Q: The target is a CinA C-terminal domain-containing protein from Exobasidiomycetes.

Target sequence: MSTVGNIPQELLDRIVQGLKSLGDKTVAVGESSSGGLISAALLGVDGAGAWYKGGGVLYTKESRVSWAGWTEADLRNYRGPTDAVVSGLAESVAKQLGADYAVGESGIAGPHGIGRRLPAGFTCVAVSRPQGRAFTRVIRTGSEDRVQNMHRFALEGLTLLAEVLESDLKDAQGGARSKL

Starting minibinder: VDDDEFEETYRRIRELFARLAQNPDPADFEELMRLMQEQPDAYDAVMDENEDNPEFQEVYRLFVQYWFDHQ

Predicted structure:
Amino acid sequence: MSTVGNIPQELLDRIVQGLKSLGDKTVAVGESSSGGLISAALLGVDGAGAWYKGGGVLYTKESRVSWAGWTEADLRNYRGPTDAVVSGLAESVAKQLGADYAVGESGIAGPHGIGRRLPAGFTCVAVSRPQGRAFTRVIRTGSEDRVQNMHRFALEGLTLLAEVLESDLKDAQGGARSKL
Amino acid sequence: VDDDEFEETYRRIRELFARLAQNPDPADFEELMRLMQEQPDAYDAVMDENEDNPEFQEVYRLFVQYWFDHQ
């Protein structure tokens, strides 16, 4: 079984099933240090065109200004990867592409970080939703291996996506039952 | 690394922060990045000492943006 970025097939199956079960929902990607691996893993699934709305590698200031709606205030206030930054990246691509869900990611693949507060192997991931707040997670891999971290960052973004879809499905099922 | 090397790097990082607080300068940011990579413990010590210092925190903000442009 072959997947892009060594992403477990079972994780991709969970994502596809979650999107379908929630009413054929769609997803977009605003990734950074994962280098396009989140999108590549999703596009490695046959039939992804039915639910994948698009994505971008928002690695630089220029790409965030041009493709993610960053303003001068965002540039001035930027202090590295944070929950707020990645929530904003996810929400921006979801809005622009008309996607129901989106994955955001921003981190430091390495080998060098910015002191112990922003080390190599640090990333934030987010999943935005059609209703409710975005979910975020901070990941510290402990590795200085740039490419290994890129793969791990993609895994973590997709893991959060699967979990959020399953949580929303559970809430939708519980909510429907309680309305009876 | 010996104590003299750590102390020298610590002092140089503090001096760079003070200079950058007065006049942001790409060459000083470049030197700060070099020293941080050479002696991360010295850099972390300066940051820990100045966690509540607004002037140093403003320099840190600008330094992160410099790094973002050059990673």
């Amino acid at each position: 079984m072959s997947t892009v970025g060594n992403i477990p097939q079972e994780l991709l199956d969970r994502i596809v099933q979650g999107l379908k079960s929630l009413g054929d929902k769609t997803v977009a990607v605003g990734e950074s240090s994962s280098g396009g691996l989140i999108s590549a893993a999703l596009l490695g699934v046959d039939g992804a065109g039915a639910w994948y709305k698009g994505g971008g590698v928002l690695y630089t200031k220029e790409s965030r200004v041009s493709w993610a709606g960053w303003t001068e205030a965002d540039l001035r206030n930027y202090r590295g990867p944070t929950d707020a930054v990645v929530s904003g990246l996810a929400e921006s691509v979801a809005k622009q592409l008309g996607a129901d869900y989106a994955v955001g990611e921003s981190g430091i693949a390495g080998p060098h970080g910015i002191g112990r507060r922003l080390p190599a192997g640090f990333t934030c991931v987010a999943v935005s939703r059609p209703q409710g707040r975005a979910f975020t997670r901070v990941i510290r891999t402990g590795s200085e291996d740039r490419v290994q971290n890129m793969h791990r960052f993609a895994l973590e973004g997709l893991t959060l996506l699967a979990e959020v879809l399953e949580s929303d499905l559970k809430d939708a099922q519980g909510g429907a039952r309680s309305k009876l | 690394v010996d104590d003299d090397e750590f102390e020298e790097t610590y002092r140089r990082i503090r001096e760079l922060f003070a200079r950058l607080a007065q006049n942001p300068d790409p060459a000083d940011f470049e030197e700060l990045m070099r020293l941080m990579q050479e002696q991360p413990d010295a850099y972390d010590a300066v940051m820990d000492e100045n966690e509540d210092n607004p002037e140093f925190q403003e320099v840190y903000r600008l330094f992160v943006q410099y790094w973002f442009d050059h990673q």

A: All structures and binding changes described here are computational predictions, not experimental observations.

Q: What do the binder substitutions Asp44Tyr, Asp48Lys and Phe68Tyr do?

A: The modelled interaction gets much weaker. In the parent, Asp44 and Asp48 on helix 3 hold the target's Arg116 by a backbone hydrogen bond and a salt bridge respectively, while Phe68 on helix 4 lies against its Thr60, Lys61, Arg64 and Tyr78. The variant has no reliable placement, but replacing two acids and putting lysine near an arginine plausibly hurts.

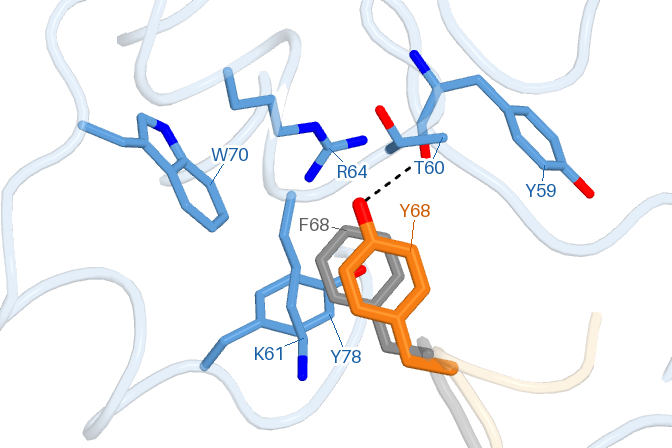
Phe68Tyr near the target's Lys61, Arg64 and Tyr78, with the old side chain gray, the new one orange and target residues blue. The close-ups each come from a single predicted structure, whose polar contacts are dashed; only those that persist from model to model count as bonds in the text.

Q: What about Asp44Gln, Asp48Trp and Gln65Trp?

A: This variant is far inferior by the score. Gln44 only grazes the target's Arg116, and Trp48 loses the salt bridge. On helix 4, Trp65 gains packing but keeps just one of glutamine's hydrogen bonds to the target backbone at Leu75, Arg76 and Tyr78. The added bulk apparently cannot replace the polar contacts.

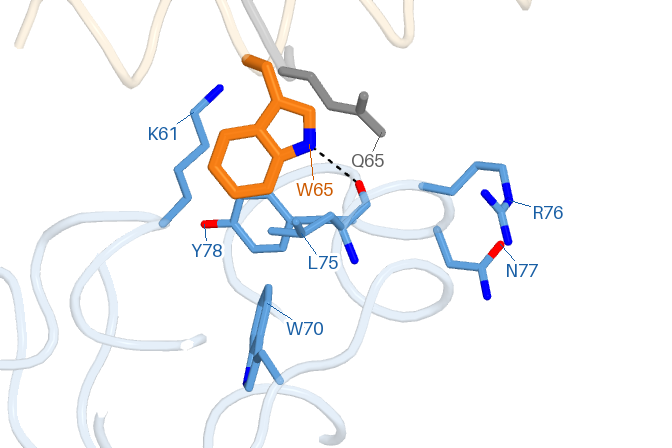
Gln65Trp with the target's Lys61, Trp70, Leu75 and Tyr78.

Q: And Met36Leu, Asp44Gln and Gln71Trp?

A: The score is essentially unchanged, so the parent stays. Leu36 on helix 2 and Trp71 at the binder's end loosen contacts with the target's Ile114 and Tyr59, respectively. Gln44 preserves the hydrogen bond to the target's Arg116 backbone, suggesting that this position can manage without a charge.

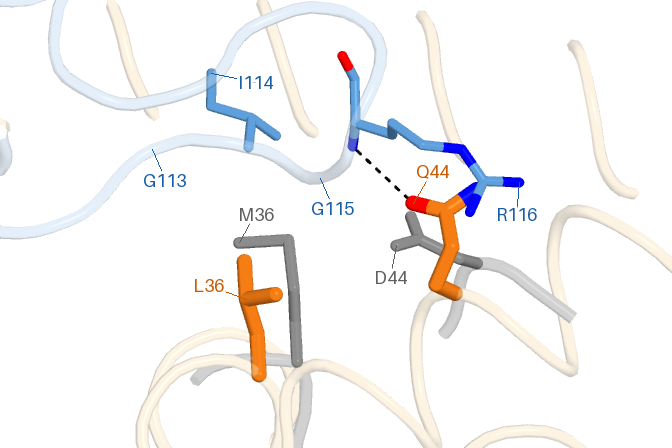
Asp44Gln and Met36Leu beside target residues Gly113 to Arg116.

Q: How do Asp44Leu, Asp48Arg, Tyr60Thr and Val64Gln fare?

A: The predicted interaction weakens sharply, and no dependable bound structure emerges. Tyr60 on helix 4 has little contact to lose, but nearby Val64 nestles against the target's Arg79 and Ile114. A longer polar side chain there, or positive charge facing the target's Arg116, could be responsible.

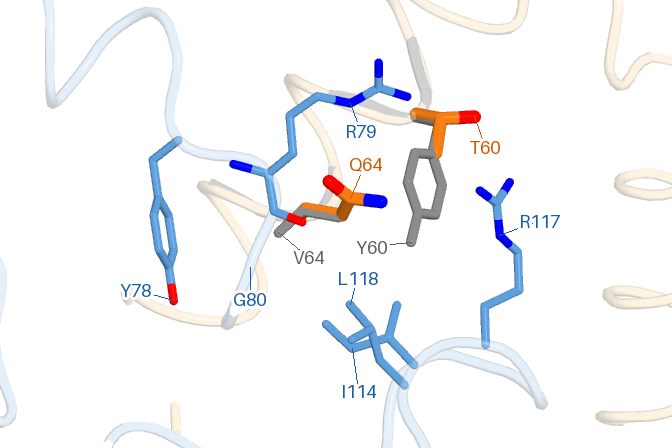
Val64Gln and Tyr60Thr overlaid on the parent's pose, near the target's Arg79, Ile114 and Leu118.

Q: What happens with Tyr60Phe, Val64Ala and Phe68Glu?

A: By the score, the result is far inferior. Phe60 reaches the target's Arg79, and Glu68 exchanges broad aromatic packing for a hydrogen bond and packing with its Tyr78. Ala64 no longer reaches the target's Ile114, so an underfilled hydrophobic spot is one possible cause.

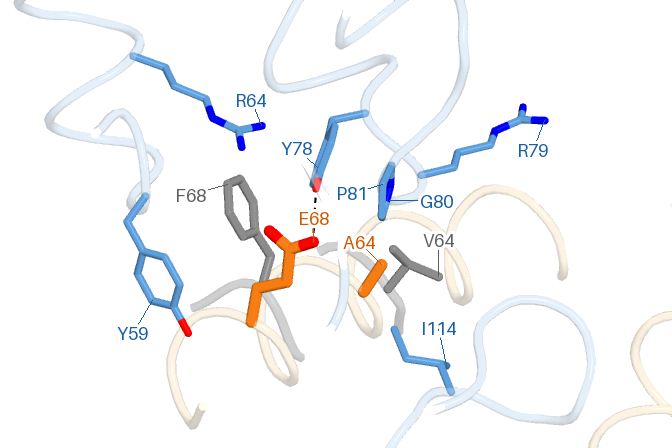
Phe68Glu and Val64Ala with the target's Tyr78, Arg79 and Ile114.

Q: What about Glu30Ala, Gln65Leu, Phe68Glu and Asp69Glu?

A: The modelled interaction gets stronger, and this becomes the parent. Leu65 trades backbone hydrogen bonds for packing on the target's Tyr78, to which Glu68 hydrogen-bonds. Glu69 maintains aspartate's salt bridge to the target's Lys61, despite approaching its negative Glu62. Position 30, on helix 2, stays out of contact. Pairing nonpolar and polar partners around the tyrosine may help, though no substitution earns the credit alone. Glu68 is evidently acceptable here, where Val64 is intact.

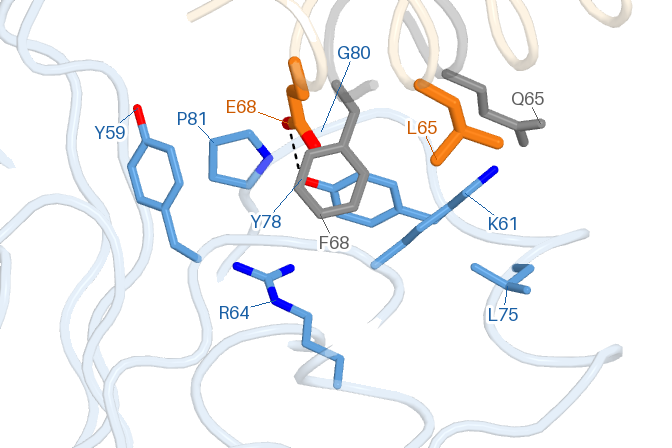
Phe68Glu and Gln65Leu with the target's Lys61, Arg64 and Tyr78.

Q: How does the parent respond to Met36Arg, Arg61Gln, Phe63Trp and Glu68Tyr?

A: Its modelled interaction becomes much weaker. Arg36 swaps packing on the target's Ile114 for a hydrogen bond to its Gly113 backbone, while Trp63 on helix 4 gains packing on that isoleucine. Gln61 and Tyr68 give up hydrogen bonds to the target's Leu75 and Tyr78, although Tyr68 finds its Gly107 backbone. These mixed changes reveal no single cause.

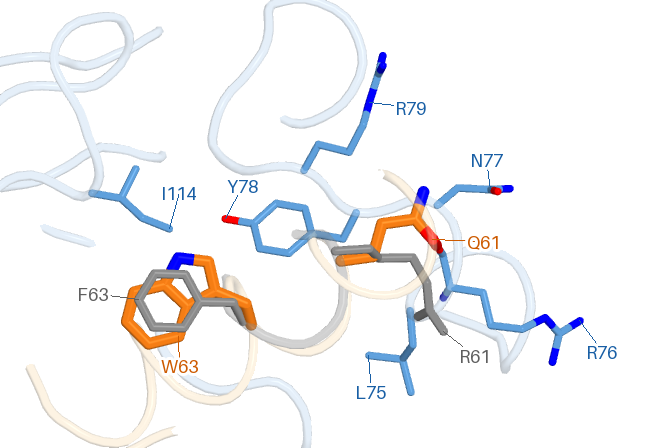
Arg61Gln and Phe63Trp with the target's Leu75, Arg79 and Ile114.

Q: And Asp2Thr, Met47Val, Asn53Asp and Trp67Phe?

A: The score holds about level, and the parent is retained. Loop positions 2 and 53 make no lasting target contact, and position 47 on helix 3 only brushes the target's Arg117. On helix 4, Phe67 covers the same target residues as tryptophan, Ile108 and His112 to Ile114, so a smaller ring seems sufficient.

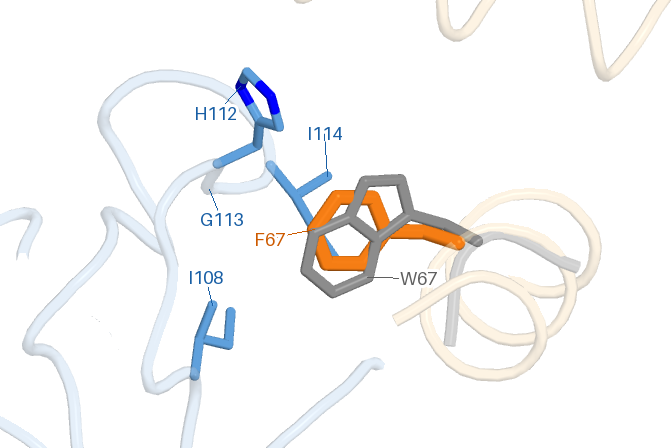
Trp67Phe with the target's Ile108, His112, Gly113 and Ile114.

Q: What comes of Asp48Thr, Glu51Met, Tyr60Phe and Glu68Asp?

A: The variant is inferior by the score. Thr48 offers a hydrogen bond to the target's Arg117, where aspartate forms salt bridges with both Arg116 and Arg117. The shorter Asp68 still hydrogen-bonds to the target's Tyr78 but stops packing against it. Either loss could matter, while contacts at 51 and 60 hardly change.

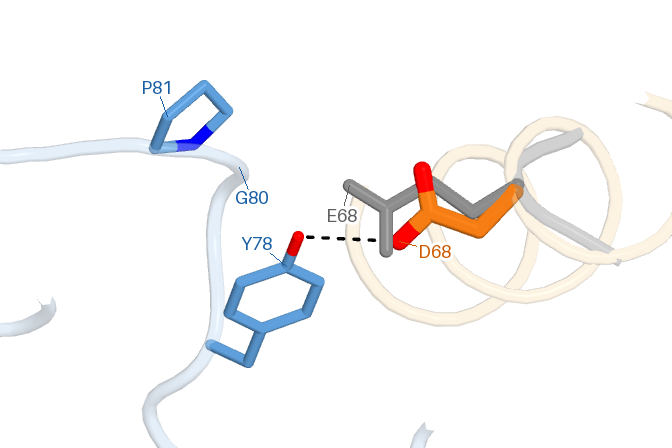
Glu68Asp with the target's Tyr78, Gly80 and Pro81.

Q: What about Gln37Thr, Asp44His, Arg61Trp and Gln71Trp?

A: Predicted binding is much weaker, with no trustworthy arrangement of the complex. In the parent, these four positions engage the target's His112, Arg116, Leu75 and Tyr59, respectively, among others. Large rings may disrupt the polar contacts at 44 and 61, but that remains conjecture.

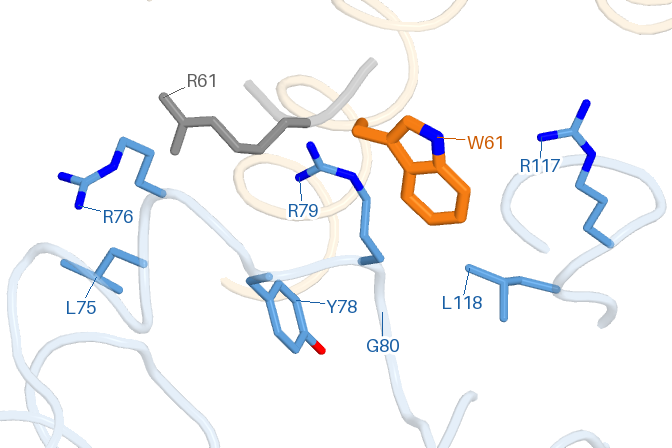
Arg61Trp with the target's Leu75, Arg76 and Arg79.

Q: How do Glu58Ser, Val64Asp and Leu65Ile, all on helix 4, turn out?

A: They are far inferior by the score, and the binder's position becomes uncertain. Glu58 has no steady partner in the parent. Asp64 would put charge against the target's hydrophobic Ile114, a likely penalty, and the different branching of Ile65 might also disturb packing on its Tyr78.

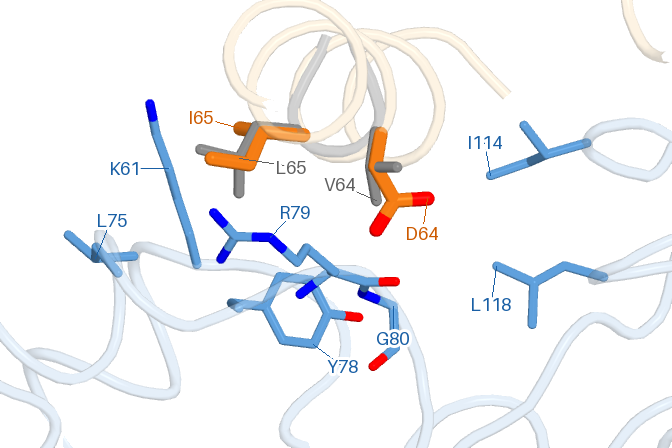
Val64Asp and Leu65Ile superimposed on the parent's pose, near the target's Tyr78, Arg79 and Ile114.

Q: What do Glu51Val, Arg61Lys, Val64Thr and Gln71Leu do?

A: They leave the modelled interaction much weaker. Val51 loses a faint contact, the binder's Lys61 lacks arginine's backbone hydrogen bond, and Leu71 loses one to the target's Arg146 while reaching its Ile114. Thr64, though about valine's size, slips off that isoleucine, again suggesting that this spot needs a fully nonpolar side chain.

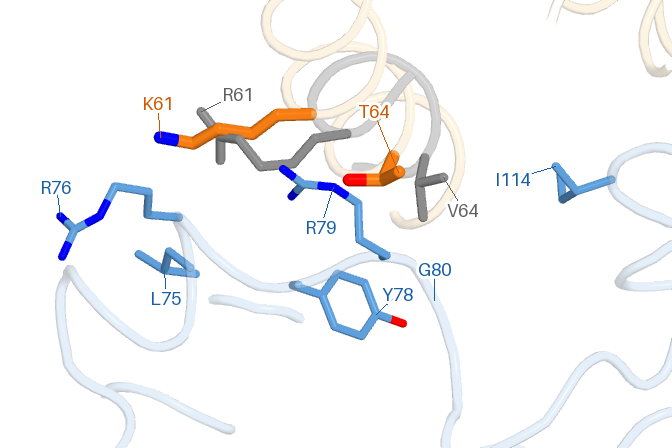
Arg61Lys and Val64Thr with the target's Leu75, Arg79 and Ile114.

Q: And Gln37Ile, Tyr60Phe and Arg61Lys?

A: This variant is superior by the score and takes over as parent. Ile37 on helix 2 and Phe60 keep their predecessors' packing on the target's His112 and Arg79, respectively, with less polar surface. The binder's Lys61 hydrogen-bonds to the target's Arg76 backbone and no longer crowds Arg79 with like charge, while the binder's Gln57 gains a hydrogen bond to Arg79. Those changes may help, but Phe60 and Lys61 also occur in inferior variants, so context matters.

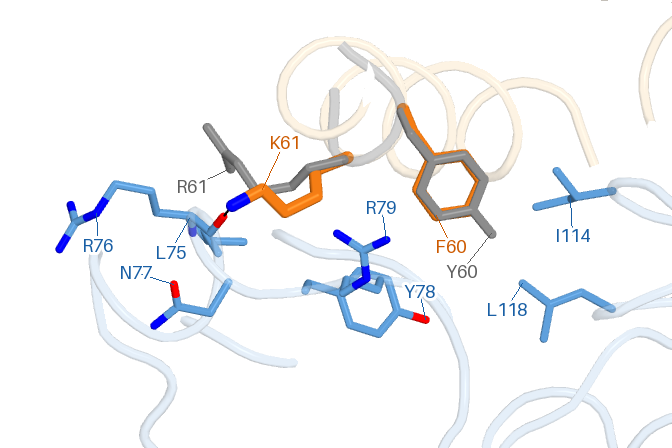
Arg61Lys and Tyr60Phe with the target's Arg76, Asn77 and Arg79.

Q: What happens with Asp44Thr, Glu51Trp, Phe60Asp and Phe63Tyr?

A: The modelled interaction weakens greatly. Thr44 drops the hydrogen bond to the target's Arg116 backbone, and Trp51 removes a salt bridge that this parent makes with its Arg117. Tyr63 stays on the target's Ile114. Asp60 replaces ring packing with salt bridges to the target's Arg79 and Arg117, so extra charge pairs do not guarantee a gain.

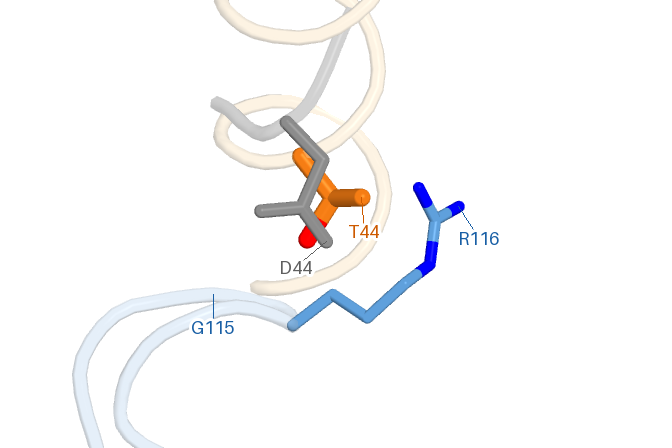
Asp44Thr with the target's Gly115 and Arg116.

Q: What about Asp44Gln, Gln57Ala, Lys61Arg and Glu68Thr?

A: By the score, this is far inferior. Gln44 keeps its backbone hydrogen bond, but Ala57 cannot bond to the target's Arg79, and Arg61 brings like charge close to it again. Thr68 loses glutamate's hold on the target's Tyr78 and a salt bridge to its Arg64. Since Gln44 is tolerated in an earlier variant, helix 4 is the likelier source of trouble.

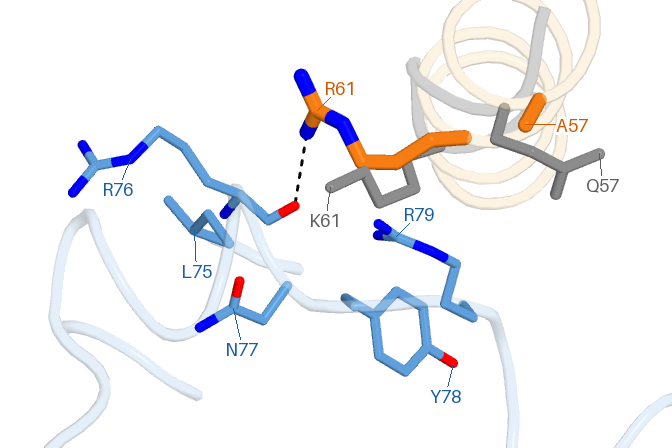
Lys61Arg and Gln57Ala with the target's Arg76 and Arg79.

Q: And Met36Asn, Tyr43Phe and Lys61Ala?

A: The score barely moves, so the parent stands. Ala61 gives up the hydrogen bond to the target's Arg76, and Phe43 on helix 3 keeps contact with its Ile114 but not Gly115. Asn36 adds hydrogen bonds to the target's Gly113 and Gly115 backbone. The binder's Asp48 and Val64 lose contacts while its Asp41 gains a salt bridge to Arg116, so gains may offset losses.

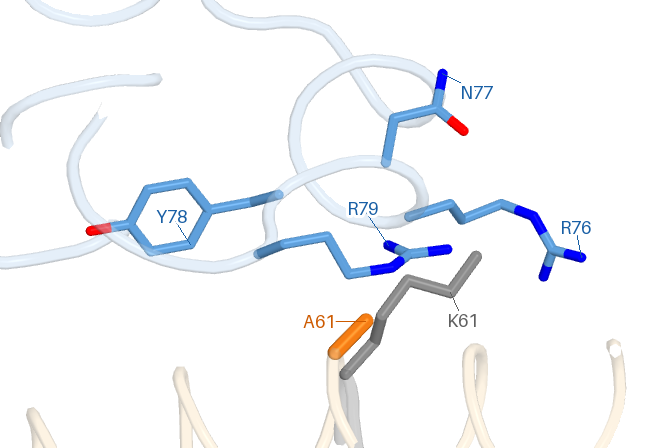
Lys61Ala with target residues Arg76 to Arg79.

Q: Which design is best overall?

A: The one carrying Glu30Ala, Gln37Ile, Tyr60Phe, Arg61Lys, Gln65Leu, Phe68Glu and Asp69Glu. It is far superior to the start by the score, and its interface is predicted with confidence.

Its sequence: VDDDEFEETYRRIRELFARLAQNPDPADFAELMRLMIEQPDAYDAVMDENEDNPEFQEVFKLFVLYWEEHQ

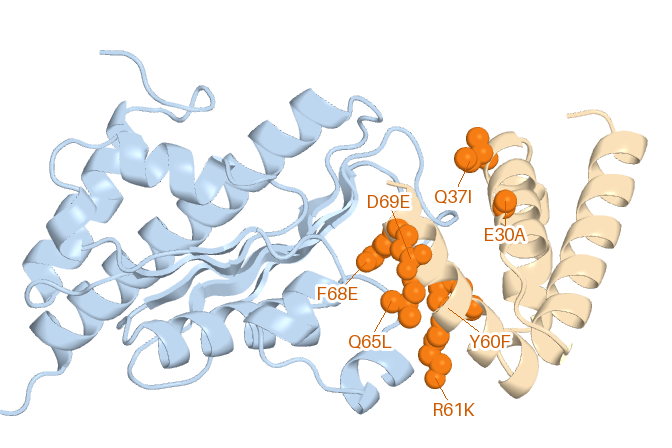
The final complex, with the target pale blue, the binder pale orange and side chains that differ from the start as orange spheres.

Q: What does this target want from a binder?

A: The predictions favor a nonpolar core against two target loops, around Tyr78 and Ile114, edged with acids. The binder's Val64 touches both loops, and every variant making it smaller or polar scores far lower. Leu65 suits the target's Tyr78, while aromatic binder residues at 43, 63 and 67 surround its Ile114 and Phe60 lies against its Arg79.

At the edges, the predictions favor the binder's Asp48 and Glu51 facing the target's Arg116 and Arg117, and a hydrogen-bonding aspartate or possibly glutamine at 44. Binder position 68 suits glutamate, long enough to engage the target's Tyr78 and Arg64, and an acid at 69 pairs with its Lys61. Binder positions 36 and 61 appear more adaptable.

Avoid positive charge at binder position 48, bulky rings at 44, and shorter side chains at 68. Because substitutions always come in groups, these preferences remain inferences from the predictions.